# Designing a minibinder against PAI 1

Our target was protease synthase and sporulation negative regulatory protein PAI 1, from Bacillota.

Target sequence: MNIDVLPIGADDVKTLRDLSMRTFSETFRDEYTDEEFDTYFNTSLAEATLQAELTDSESQHFFAVVDGQPVGFLKVNVGRAQTEQELPHGFEVQRIYVLADYQGLGLGKLLFEKALQLATQTDCDYVWLGVWEHNYKAQKFYAKFGFEKFGEHTFVVGDSNDTDWLLRRSVASIREELNK

Starting minibinder: QSPFGAAGGLSESYDRRAMRKFRAFVRVLRERFAEGKRLTREEAERLLSAARQVYPEDSPPFQLYAATVRSRVE

Predicted structure:
Amino acid sequence: MNIDVLPIGADDVKTLRDLSMRTFSETFRDEYTDEEFDTYFNTSLAEATLQAELTDSESQHFFAVVDGQPVGFLKVNVGRAQTEQELPHGFEVQRIYVLADYQGLGLGKLLFEKALQLATQTDCDYVWLGVWEHNYKAQKFYAKFGFEKFGEHTFVVGDSNDTDWLLRRSVASIREELNK
Amino acid sequence: QSPFGAAGGLSESYDRRAMRKFRAFVRVLRERFAEGKRLTREEAERLLSAARQVYPEDSPPFQLYAATVRSRVE
């Protein structure tokens, strides 16, 4: 089994869109109707949207590839490409997804370690991400990587009331760990 | 012991929030069109005002959503 982490280029938009729709459908399946997925897929994950994201110099995208098949992906952002501006000098990990059939192989950790490596090559001061308050496994995972809560966002949309934790770790501490 | 704890997505909270916000927009839009009616200008402005709180107006997702809303006005 050959595992690679490869950059996503502008000519990969259709592959990325297909993988995004598949992973999102698996991740959020029981929460939404087909029409709600279709609306999201034709706006937030439209080819034009993903193409703009892939050509943004402040975002980077990578596939996790198993035996030549893209099965997961990573999106990271800096500067104005960040989805929130709490840390103007932050390095955001926005998306890590892996197809259900390929989970349990350490691919999520592999993609996250790629993000940490990339952050040490920047002038950013913190790596940060949001995590849902009830995603306890992800919270434990990030705590093991030295991430600490520094904020929250609570929002009400329709009949939902959700809180995301904002977690961060200093890039300096990541560099120090990687230089051991 | 699995080093990966999250089912489906390890960093998914942005998309979960965005999808929930789109769900609210889709439900309002669907109610009007399920009744065979077009949007009034006031309804369209409310939908666009809510969408501005989610996406910048110059972003592709806002522009695509706005085009859909505007195409369905009386």

Every structure and every effect on binding that follows was predicted by computation rather than measured.

## The first helix and its leading loop

The first trial, R20N+R23F, was predicted to be harmless. The binder's N20 traded salt bridges with target E31 and D162 for hydrogen bonds to Y32 and D162. Its F23 lost the bridge to target E36 but reached T39 and Y40. The new contacts may have offset the old, and the start remained the best design so far.

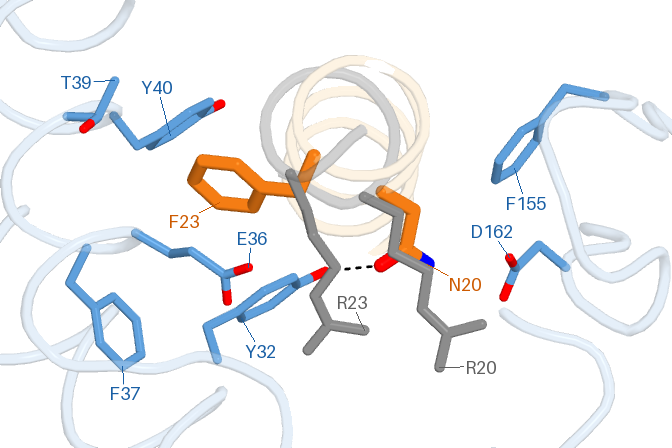
R20N+R23F near target Y32, E36, Y40 and D162, with old side chains gray, new ones orange and target residues blue. Dashes in these pictures mark polar contacts in a single prediction; the discussion ignores those that don't recur across predictions.

With L10I+S11A, computed binding held steady. Binder I10 touched target V98 in place of G108, A138 and F141, while A11 gave up serine's hydrogen bonds to target V93 and Q94. Both kept their backbone pairing with target I96, which perhaps mattered more. Neither mutation was kept.

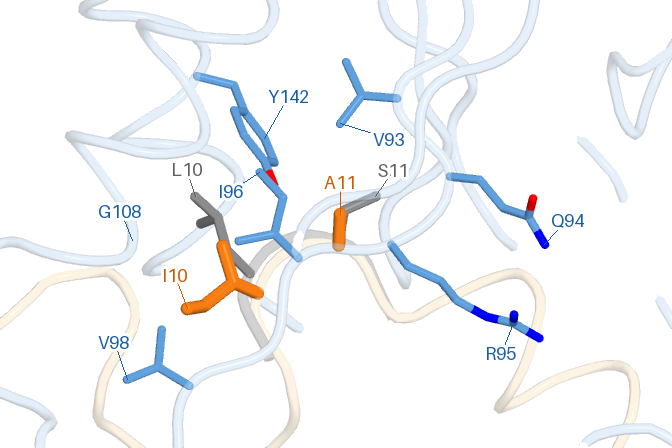
L10I+S11A beside target V93 through I96, V98 and Y142.

## Contacts along the first and third helices

R30A+P61E was expected to make little difference. Binder A30 lost the salt bridge to target E35, while position 61 moved from target T49 to pack against T43 and hydrogen-bond with S44. We stayed with the start.

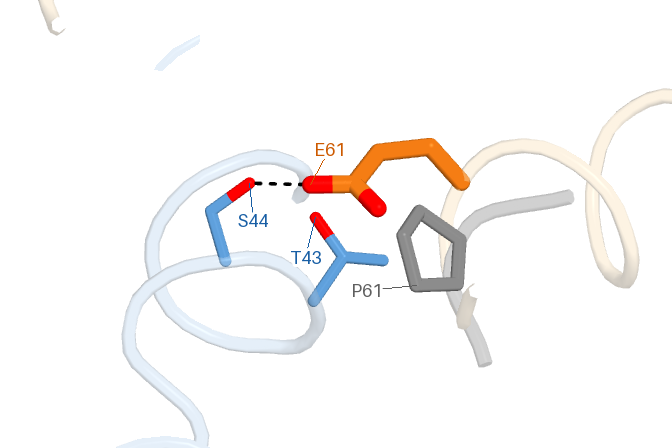
P61E near target T43 and S44, with the old binder overlaid on the new pose.

Nearby, L64K left computed binding about level. Leucine had rested on target T43, and lysine found no lasting partner, so that contact seemed dispensable.

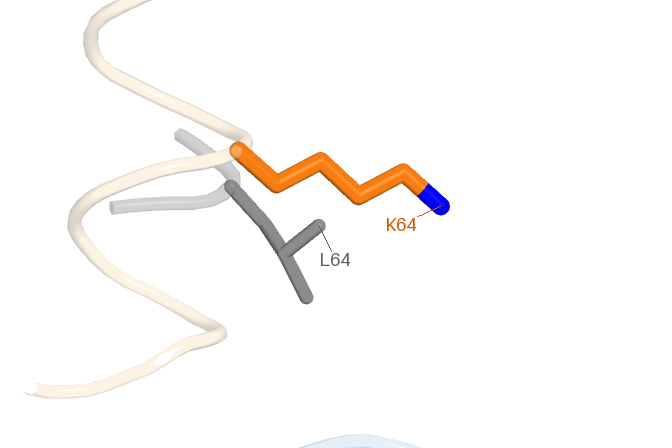
L64K, with the old binder overlaid on the new pose and no target residue close enough to show.

What about R17M? It was predicted to be harmless. Methionine could not form arginine's salt bridges with target E84 and D164, but still lay against F155. A long, flexible side chain may have been enough.

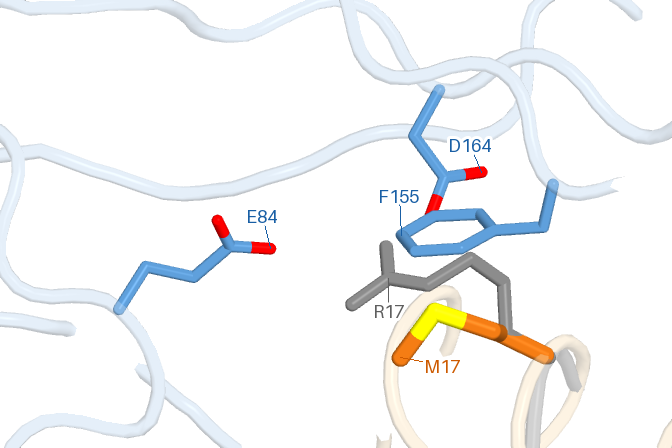
R17M among target E84, F155 and D164.

G5S+R30G was expected neither to help nor to hurt. Binder position 5 only grazed the target before and after, and losing the bridge from binder R30 to target E35 again had no evident cost. The start still stood.

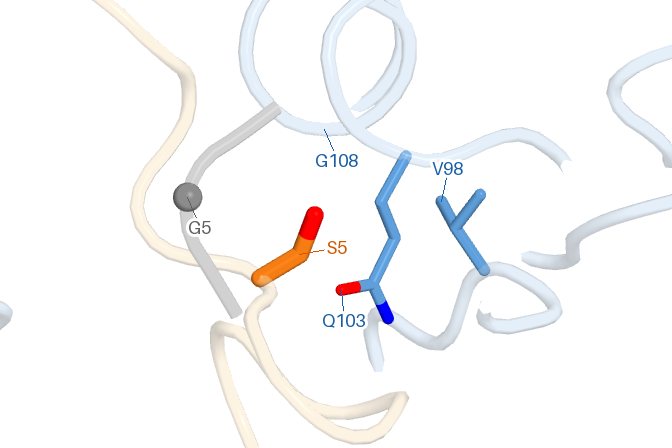
G5S near target V98, Q103 and G108, with the old binder overlaid on the new pose.

Next came R16P+A24L, and computed binding went down sharply. Binder R16 had packed against target F28 and W132, while A24 just brushed target V157. The variant could not be placed reliably. Proline, lacking a backbone amide hydrogen, may have disturbed the first helix, although the larger leucine could also have contributed. The pair was dropped.

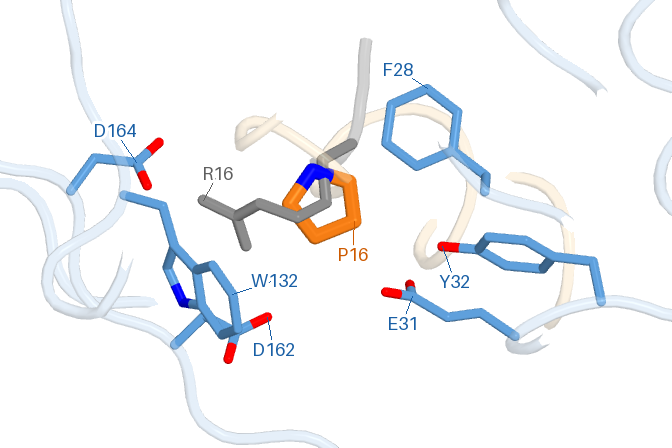
R16P overlaid on the earlier design's pose, near target F28, E31 and W132.

S13N+R20Y was predicted to be neutral. Binder N13 hydrogen-bonded to target D164 instead of the G130 backbone. Binder Y20 gave up arginine's salt bridges and leaned on target V157, another sign that this position could manage without a charge.

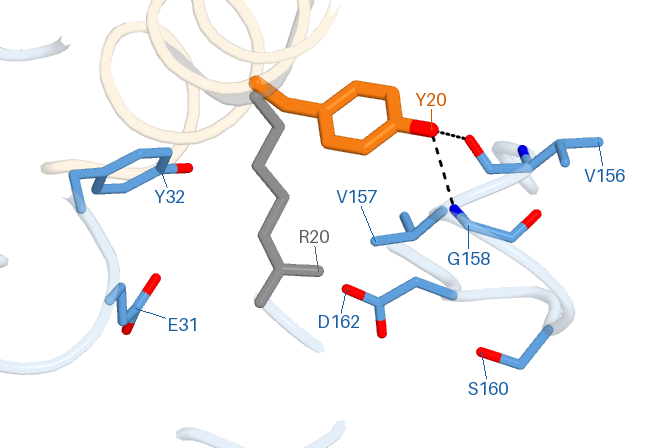
R20Y near target E31, Y32, V157 and D162.

For R17M+R27I, computed binding hardly moved. Salt bridges to target E84, D164 and E36 disappeared, while binder M17 kept its contact with target F155 and binder V26 settled against target E35 and E36. These charge pairs appeared replaceable.

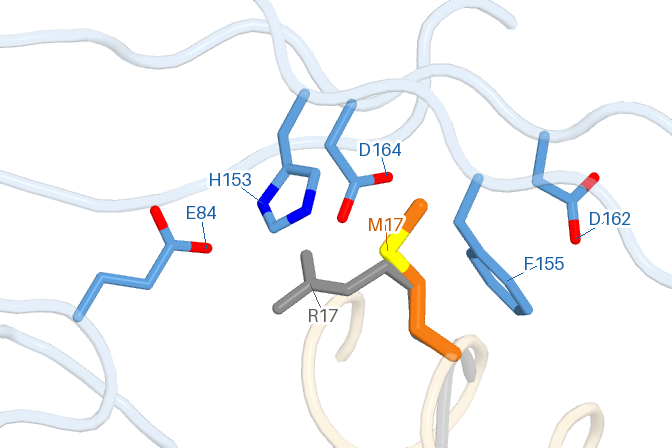
R17M near target E84, H153, F155 and D164.

R16F+R27E was expected to bind about as well as the start. Binder F16 met target F24 and F28, where arginine had met F28 and W132, and binder E27 lost the bridge to target E36. A ring plausibly suited this aromatic patch, but the pose shifted and binder L10 lost its backbone pairing with target I96, so the comparison needs care. Nothing was carried forward.

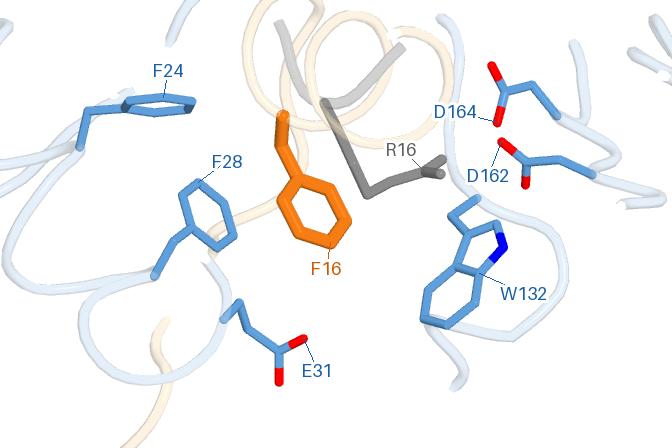
R16F beside target F24, F28 and W132.

## The leading loop and the helical faces

G5D+A18N was predicted to be harmless. Binder D5 gained a hydrogen bond to the backbone of target G106, and N18 sat against target Y40 as alanine had. An added hydrogen bond, then, did not guarantee progress.

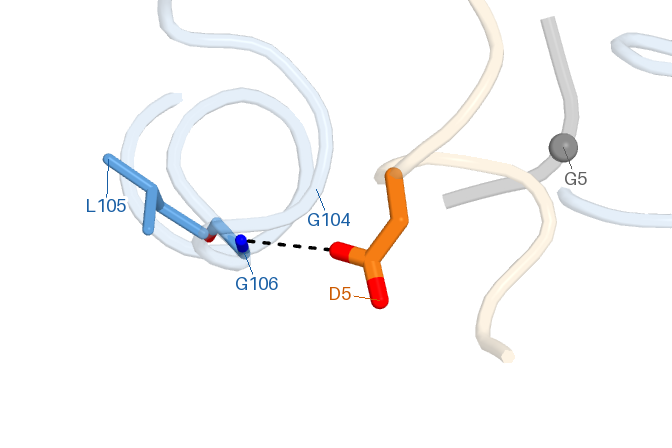
G5D near target G104, L105 and G106, with the old binder overlaid on the new pose.

S11R+R23Y was expected to give a weaker binder. Binder S11 had fitted against the target strand from V93 to I96, and R23 had bridged to target E36. No trustworthy pose emerged. Since the earlier A11 and F23 variants were tolerated, crowding by the long R11 seemed plausible, though it was never tested alone. We set the pair aside.

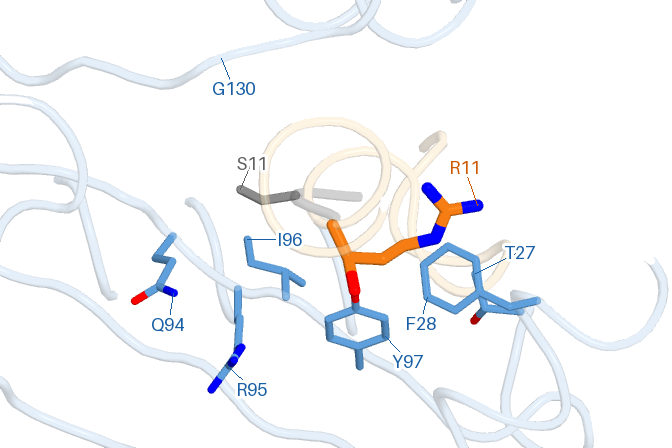
S11R among target F28, Q94, R95, I96 and Y97.

A7L left computed binding essentially unchanged. Alanine had skimmed target T27 and Q103, and leucine merely skimmed E26, apparently finding little to bury itself against.

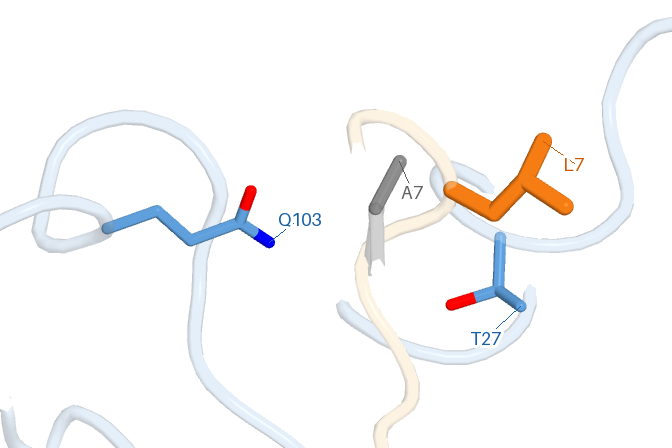
A7L near target T27 and Q103.

On the third helix, L64H was predicted to be harmful. Leucine had touched target T43, but this variant's placement was too uncertain to show what histidine did. Recall that lysine lost the same contact harmlessly. The ring may have fitted poorly, but the contacts did not explain the result, and leucine stayed.

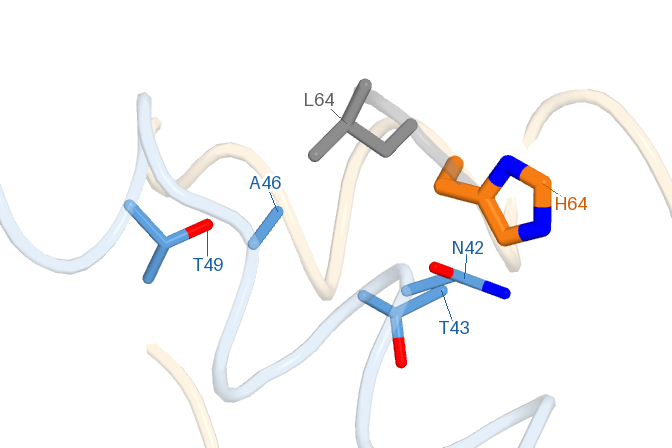
L64H near target N42, T43, A46 and T49.

With S11A+F33R, computed binding went up. Binder A11 lost serine's side-chain hydrogen bonds but kept the backbone pairing with target I96. Binder F33 had had no regular partner, whereas R33 just reached target E35, perhaps favorably given their opposite charges. Neither mutation was tested alone, so neither could claim the credit. Both entered the best design so far.

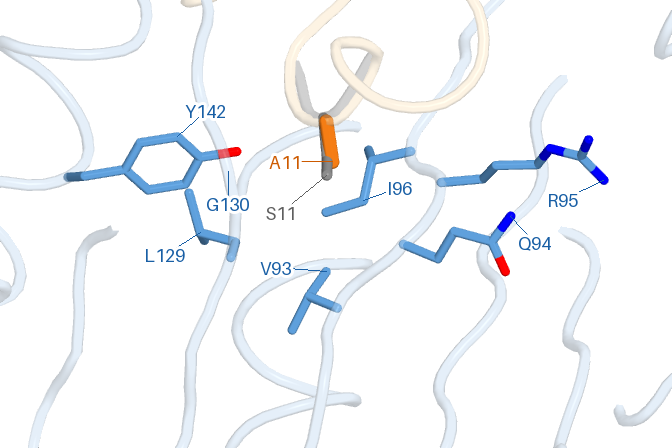
S11A beside target V93, Q94, R95 and I96.

## Around the target's aromatic residues

On that background, E12D+F22A was expected to help. Binder D12 kept target Y97 but lost F28 and a hydrogen bond to N135. Binder A22 kept target T39 but lost Y40 and T43. Smaller side chains may have let the helix settle differently, though the contacts offered no clear explanation. Both mutations were carried forward.

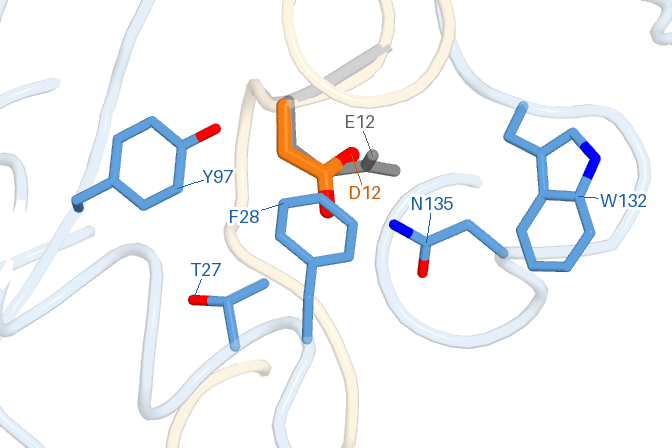
E12D near target F28, Y97 and N135.

Then came K21V, which was predicted to be very helpful. In the best design so far, binder K21 had no stable target contact, whereas valine packed against target F155. Binder R20 also reached that ring, and A50 met target V157. A compact hydrophobic side chain probably suited this nonpolar patch better than a flexible, charged one. The valine was kept.

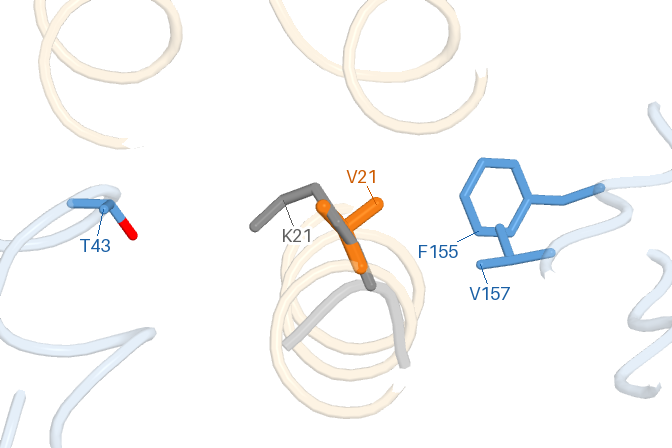
K21V with target T43, F155 and V157.

Y14A, added to that design, left computed binding about the same. Alanine still touched target T83 but lost Q94, suggesting that the ring contributed little. The mutation was not retained.

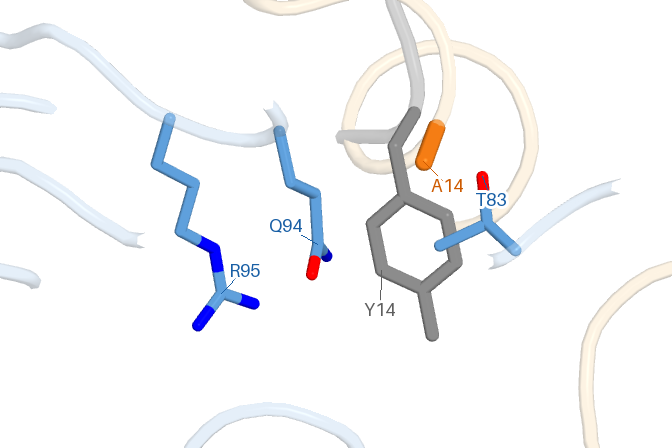
Y14A near target T83, Q94 and R95.

## The whole interface

The best design overall carried S11A+E12D+K21V+F22A+F33R and was expected to be a far stronger binder than the start.

Its sequence: QSPFGAAGGLADSYDRRAMRVARAFVRVLRERRAEGKRLTREEAERLLSAARQVYPEDSPPFQLYAATVRSRVE

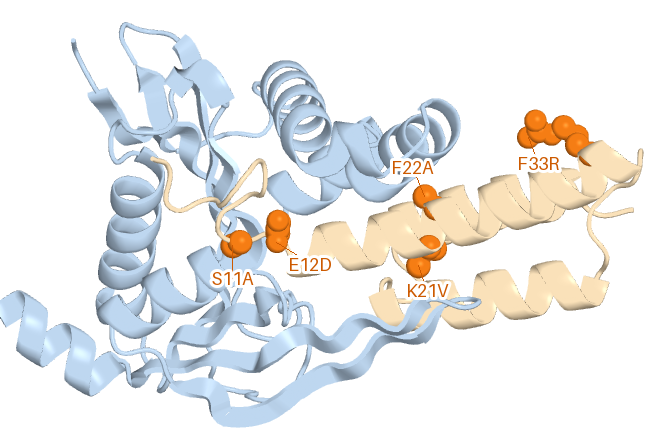
The final complex, with the target pale blue, the binder pale orange and side chains that differ from the start as orange spheres.

So what did this target want? The predictions favored a binder loop whose backbone paired with target I96, with a hydrophobic residue at position 10 and a small one at 11. In the first helix, binder D15 bonded to target Y40, R95 and Y97, and M19 packed against target Y32, F37 and Y40. Neither was varied, so their importance was only inferred. Binder position 16 lay against target F28 as either arginine or phenylalanine.

The clearest preference was for a compact hydrophobic residue at binder position 21, against target F155. The predictions also favored the shorter D12 with A22, and A11 with R33, which in the final design bridged to target E35. Salt bridges from binder positions 17, 20, 23, 27 and 30 appeared expendable in the combinations tried.

What the predictions argued against was histidine at binder position 64 and, with less certainty about which mutation was responsible, S11R+R23Y and above all R16P+A24L. The likely lesson was to keep bulk away from position 11 and proline out of the contacting helix.